# Reading a minibinder's interface with SixA

The target is the phosphohistidine phosphatase SixA from Helicobacter. Its site consists of a strand flanked by helices and loops, with aromatic side chains among charged ones.

Target sequence: MRLILVRHAKAEDRKQWEGEDDLKRPLTLKGKKQAKKIAKYLHKRYPEVDAIISSLALRACDTAKYIAKLQKHSTFFLSPYLNPEVGIDGYNKHQDEIEEDWQTLVIVGHEPTISEFVKNICSKGELNIKIHKGCVIELEREGNENWALIGLRNF

Starting minibinder, 64 residues: MLSKEEIFKVLFKTMKELKEKYNLDAEELYDVEKIFTEVQKNKVTTEEELEKILEETVKEFLKR

All structures here are computed, and every change in binding is a model's judgment of the interface rather than a measurement. Edits are always to the binder, and each design is made from and compared with the best so far, called the parent.

## Along the target's strand

The first design carries E27K and E33L. Binder Glu27 forms a salt bridge with target Lys72, and binder Glu33 hydrogen-bonds to the backbone of target Leu78. Is this variant predicted to bind worse than the parent?

Yes, it is. Leu33 rests against the target's Phe76, Phe77 and Leu78, but its side chain cannot hydrogen-bond. Lys27 sits among target lysines, and salt bridges from binder positions 25, 27 and 31 disappear. Either loss could be responsible.

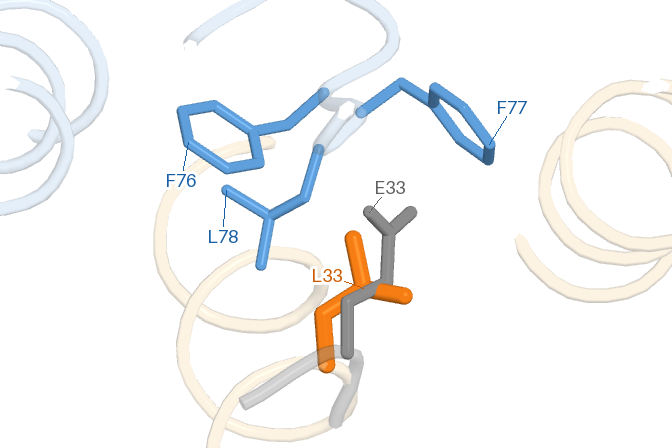
E33L beside target Phe76, Phe77 and Leu78, with the old side chain gray, the new one orange and target residues blue. Dashes in these pictures mark polar contacts in a single prediction; some don't hold up in repeat predictions, and the text doesn't count them.

Binder Glu5 contacts target Tyr81 and Lys93, while Glu33 bonds to the target's strand. If E5D and E33Q go in, is the modelled complex more or less stable?

More stable, and this becomes the parent. Asp5 keeps the salt bridge to Lys93 and hydrogen-bonds to Tyr81 through its side chain. Gln33 bonds to the backbone of both target Phe76 and Leu78. An amide can donate as well as accept hydrogen bonds, which probably suits a strand, though either edit may contribute.

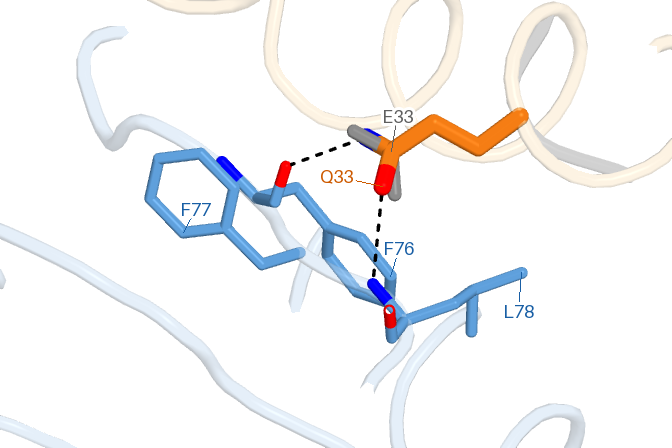
E33Q beside target Phe76, Phe77 and Leu78.

Binder Lys16 touches target Phe77 and pairs with Glu99; binder Leu29 lies against target Thr75 and Phe76. Is predicted binding preserved, improved or reduced following K16R and L29S?

Reduced. Arg16 keeps the lysine's contacts, whereas Ser29 only grazes Phe76. A polar hydroxyl beside that ring may be unfavorable, but its effect cannot be separated from the arginine's.

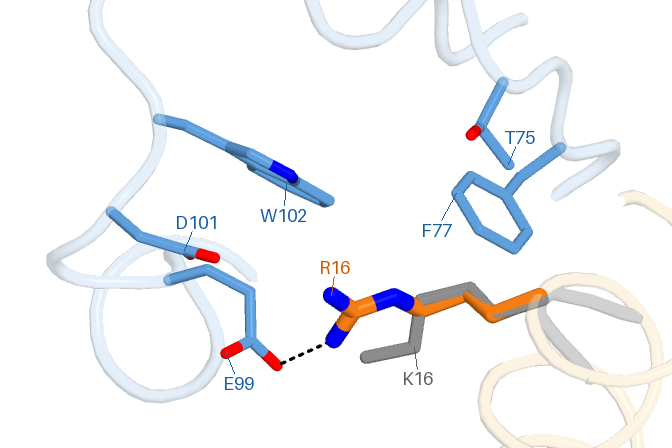
K16R among target Phe77, Glu99 and Trp102.

Binder Leu11 and Met15 each make only glancing contact with target Phe77. Do L11V and M15I improve the modelled fit?

Yes, predicted binding improves, and both edits carry forward. Val11 has no lasting target contact, while Ile15 settles against Phe77. The stiffer, branched side chain may cover the ring better, although the two edits are not tested apart.

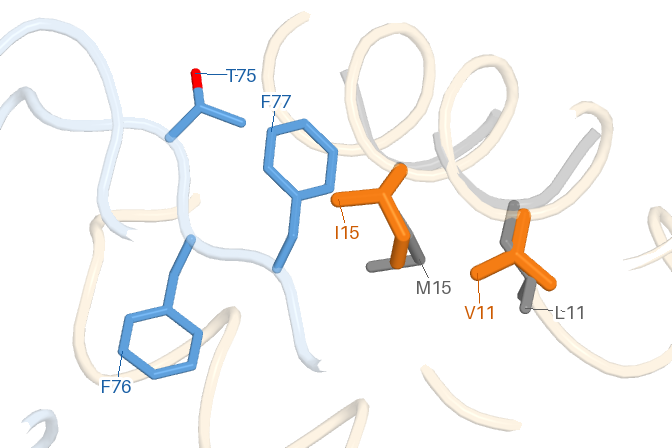
M15I and L11V near target Thr75, Phe76 and Phe77.

Binder Phe8 rests on target Tyr81 and His94, and Ile15 on target Phe77. Is a design with F8V and I15H expected to bind worse?

No, about equally, so the parent stays. Val8 touches target Pro80 and Tyr81, and His15 hardly reaches Phe77. A salt bridge gained between binder Asp25 and target Lys72 may offset the thinner packing.

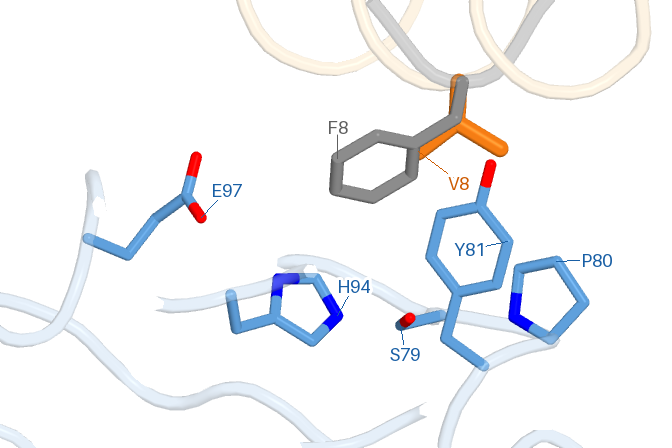
F8V near target Pro80, Tyr81 and His94.

## The binder's loop and second helix

Binder Asp25, in the loop, touches target Lys72, and Leu29 meets target Thr75 and Phe76. With D25H and L29F, is the predicted complex more or less stable?

Far less stable. The binder cannot be placed reliably, so there are no new contacts to interpret. Crowding of the strand by the larger Phe29 is only a guess.

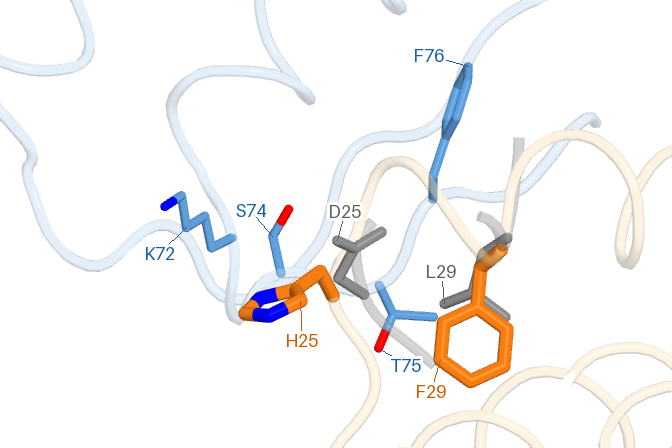
L29F and D25H with target Lys72, Thr75 and Phe76.

D25T replaces the same neighbor of target Lys72, and Q33N shortens the amide bonded to the target's strand. Is computed binding preserved, improved or reduced?

Preserved, and the parent is retained. Thr25 only brushes the target, but Asn33 keeps the backbone bonds to target Phe76 and Leu78. The amide seems to matter more than the length of its stalk.

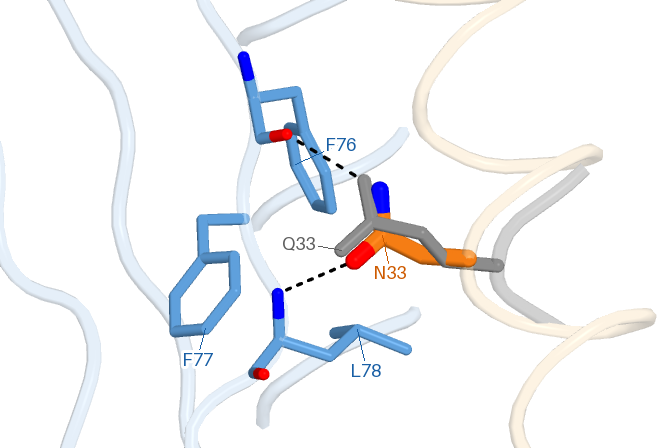
Q33N beside target Phe76, Phe77 and Leu78.

Binder Leu29 lies on the target's strand and Gln33 hydrogen-bonds to it. Do L29S and Q33I improve complementarity in the model?

No, predicted binding worsens greatly. Ser29 scarcely meets target Phe76, and Ile33 touches only target Leu78, with no hydrogen bonds. Leaving the strand's backbone without its partner is a likely cost, perhaps compounded by the serine.

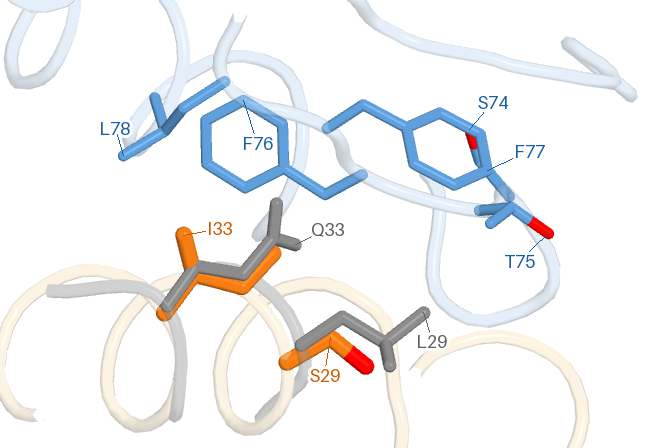
Q33I and L29S along target Ser74 to Leu78.

Binder Asp5 bonds to target Tyr81 and Lys93, and Gln33 to the target's backbone. Would D5M and Q33F make the modelled complex more or less stable?

Much less stable. Met5 stays against both partners but loses the salt bridge and side-chain hydrogen bond. Phe33 covers target Phe76, Phe77 and Leu78 without bonding to them. As with leucine and isoleucine here, nonpolar contact appears a poor substitute for hydrogen bonds, though each comes with a second edit.

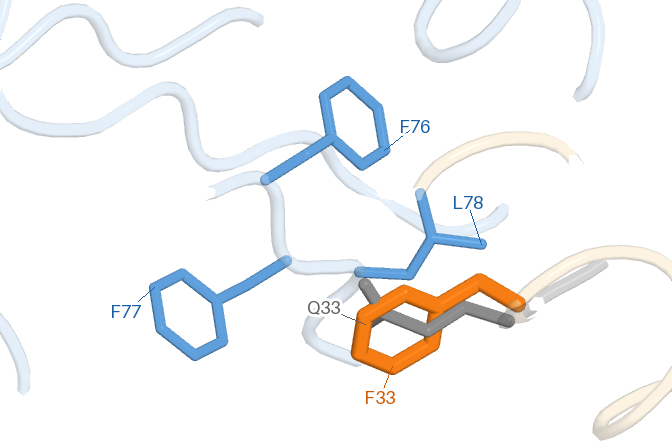
Q33F beside target Phe76, Phe77 and Leu78.

L29G removes the side chain lying on target Thr75 and Phe76, and D31Y replaces the acid paired with target Lys65. Is this variant predicted to bind worse?

No, it is equivalent, and the parent stands. Gly29 and Tyr31 make only faint contact, while binder Lys16 and Lys19 gain packing against target Glu99 and Ser74, respectively. The contacts do not explain why this design fares better than those with Ser29, but they suggest that leucine's bulk is dispensable in some settings.

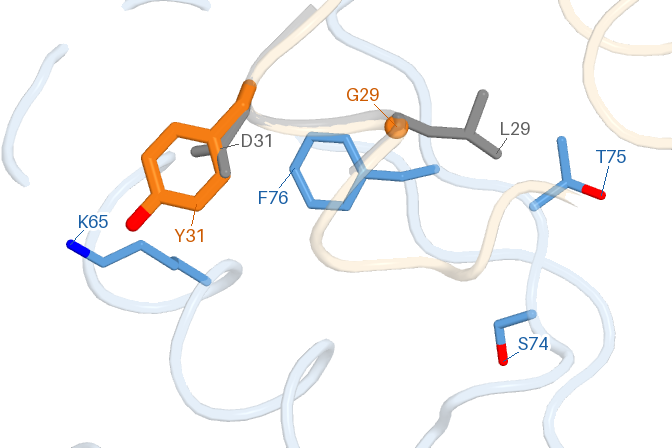
L29G and D31Y with target Lys65, Thr75 and Phe76.

## The first helix's aromatic face and the flanking contacts

Binder Phe8 contacts target Tyr81 and His94, and Phe12 nestles against target Ile53, Phe77 and Trp102. Following F8Y and F12D, is predicted binding preserved, improved or reduced?

Sharply reduced. Tyr8 keeps its partners and adds target Ser79, but Asp12 retains only Phe77. A short acid probably fits poorly on a nonpolar patch close to target Glu97.

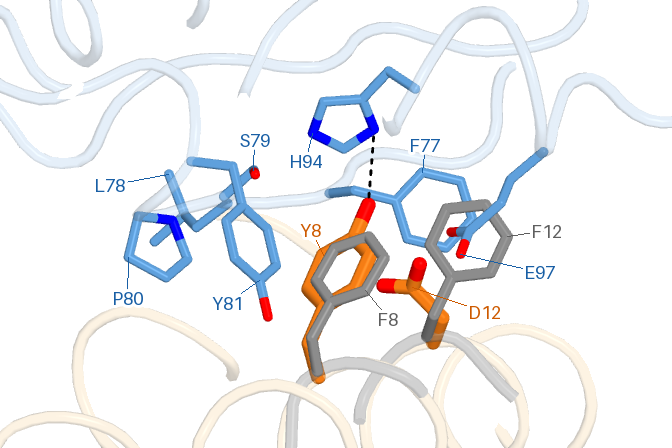
F8Y and F12D near target Phe77, Tyr81, His94 and Glu97.

Now F8Y, at the ring touching target Tyr81 and His94, comes with I15M, at the contact with target Phe77. Does the modelled fit improve?

No, predicted binding is unchanged, and neither edit is kept. Tyr8 lies against target Pro80 and Tyr81, and Met15 skims Phe77. Since tyrosine is tolerated here, Asp12 is the likelier cause of the previous loss.

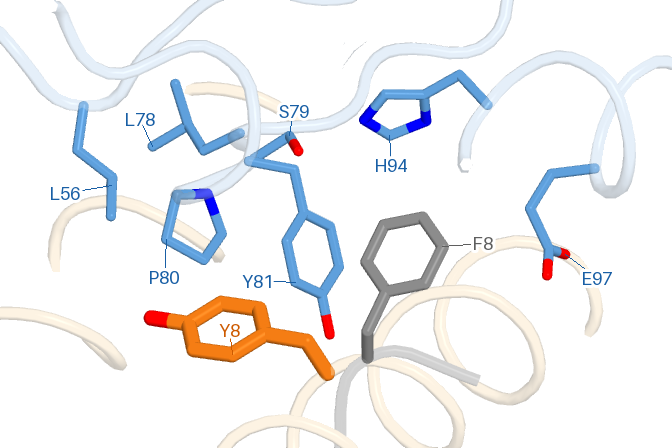
F8Y near target Pro80, Tyr81 and His94.

Binder Ala26 tucks against target Ala68, Lys72 and Ser74, its backbone bonded to that of Lys72; Phe8 rests on target Tyr81 and His94. Is a design with F8D and A26D expected to bind worse?

Yes, far worse, and the model finds no dependable arrangement for the complex. Aspartate may be too large for alanine's niche, too polar to replace the ring, or both.

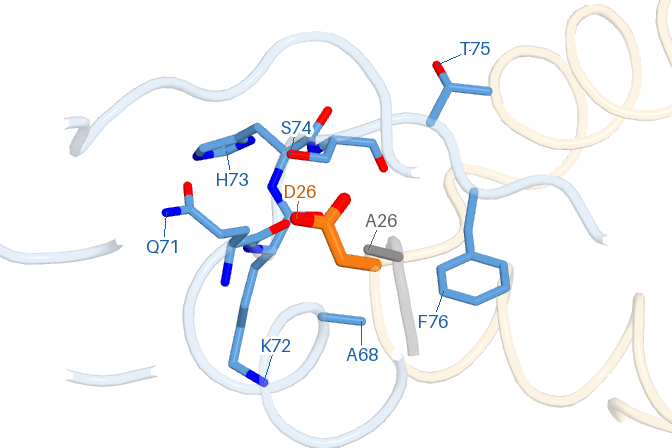
A26D laid onto the parent's pose, near target Ala68, Lys72 and Ser74.

Binder Phe12 covers target Ile53, Phe77 and Trp102, and Leu29 covers target Thr75 and Phe76. With F12Q and L29S, is the computed complex more or less stable?

Far less stable. Gln12 reaches only Phe77, and Ser29 again has little contact. The drop exceeds that of the earlier K16R and L29S design, hinting that Gln12 adds a cost by giving up packing without gaining a polar partner.

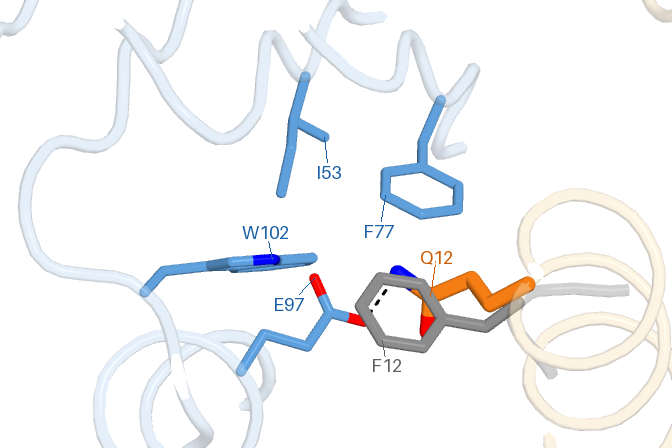
F12Q among target Ile53, Phe77, Glu97 and Trp102.

Binder Asp5 bonds to target Tyr81 and Lys93, while Glu27 lies along target Lys65 and Lys69. Do D5L and E27Y preserve, improve or reduce predicted binding?

They preserve it, without displacing the parent. Tyr27 touches the same lysines, and Leu5 keeps a backbone hydrogen bond to Tyr81 while losing the salt bridge. That bridge therefore seems optional, which points to Phe33 as the main liability in the D5M and Q33F design.

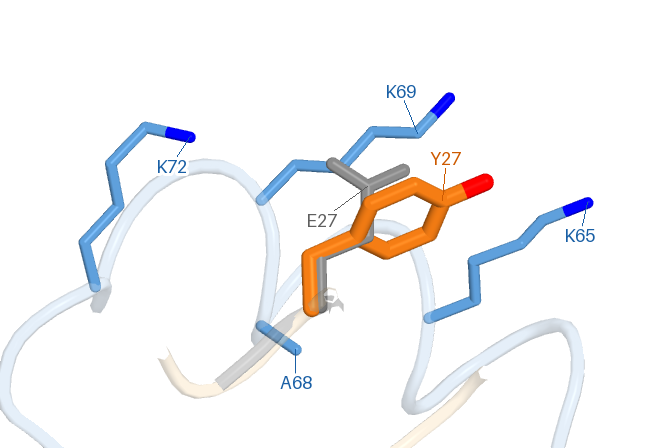
E27Y beside target Lys65, Lys69 and Lys72.

F8N replaces the ring on target Tyr81 and His94, and L29I reshapes the side chain on target Thr75 and Phe76. Do they improve modelled complementarity?

No, predicted binding worsens. Asn8 keeps only Tyr81, and Ile29 only Phe76. Smaller residues are tolerated at both positions in other designs, so asparagine's polarity or isoleucine's branching may matter more than the lost contacts.

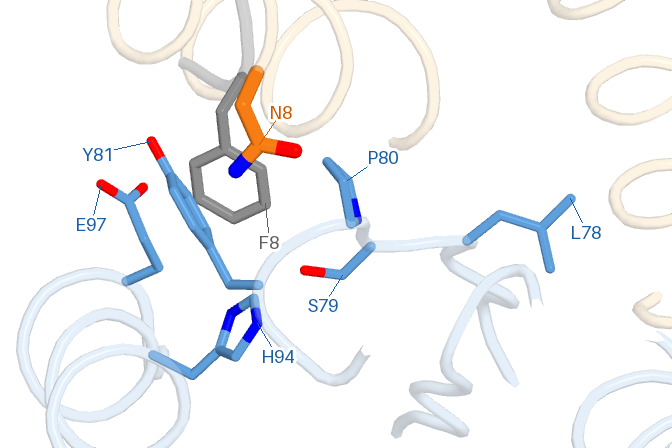
F8N near target Tyr81 and His94.

Binder Phe12 sits on target Ile53, Phe77 and Trp102. Binder Tyr30 touches target Cys61, Lys65 and Phe76 and hydrogen-bonds to Asp62. Is the F12W and Y30A variant predicted to bind worse?

No, better, and it becomes the parent. Trp12 keeps the old contacts and extends to target His94 and Glu97. Ala30 still meets Lys65 and Phe76, and binder Lys34 now pairs with target Asp62, despite approaching the like-charged Lys65. The broader ring, the new salt bridge or both could explain the gain.

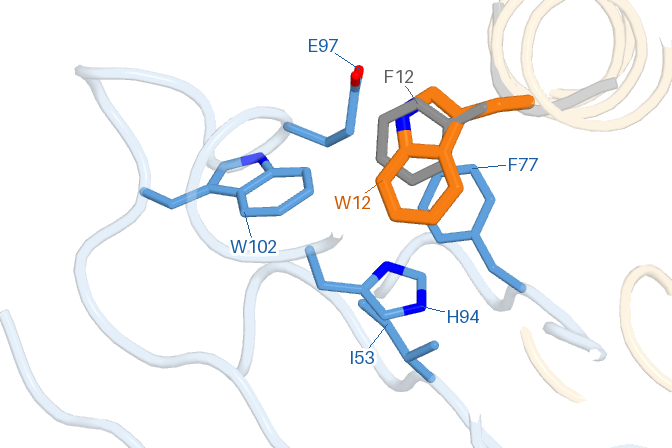
F12W among target Ile53, Phe77, His94, Glu97 and Trp102.

Binder Trp12 now spans that wider patch, beside Phe8 on target Tyr81 and His94. If F8Y and W12K go in, is the modelled complex more or less stable?

About equally stable, so the parent remains. Lys12 touches target Phe77 and forms a salt bridge with target Glu97. Tyr8 also hydrogen-bonds to Glu97 and adds contact with target Lys93. These polar interactions plausibly make up for the lost tryptophan packing.

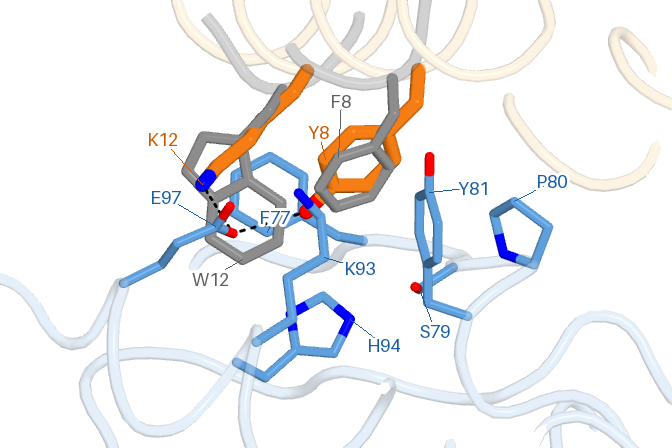
F8Y and W12K near target Phe77, Tyr81, Lys93, His94 and Glu97.

## The whole interface

The best design carries E5D, L11V, F12W, M15I, Y30A and E33Q. Its interface is modelled with confidence, and it is predicted to bind far better than the start.

Final sequence: MLSKDEIFKVVWKTIKELKEKYNLDAEELADVQKIFTEVQKNKVTTEEELEKILEETVKEFLKR

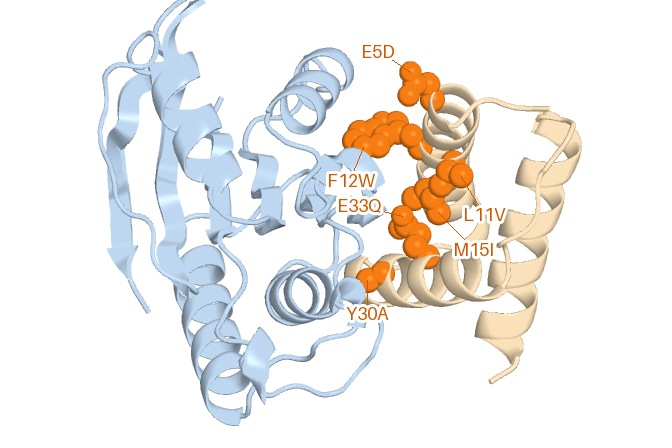
The final complex, with the target pale blue, the binder pale orange and side chains that differ from the start as orange spheres.

The predictions favor a binder that hydrogen-bonds to the target's strand and covers the nonpolar surface beside it, although paired edits make each position's role an inference. At binder position 33 they favor an amide, glutamine or asparagine, facing the backbone of target Phe76 and Leu78. At position 12 they favor a large aromatic over target Ile53, Phe77 and Trp102, with lysine an alternative when accompanied by Tyr8.

Around these, the favored binder has phenylalanine or tyrosine at 8 (valine is tolerated), isoleucine at 15, alanine at 26 and 30, and leucine at 29, where glycine also passes alongside Tyr31. The acids at 5, 25, 27 and 31 appear replaceable in some combinations. The predictions argue against nonpolar side chains at 33, aspartate or glutamine at 12 and serine at 29. Less certainly, they disfavor aspartate or asparagine at 8, aspartate at 26, lysine at 27, and phenylalanine or isoleucine at 29.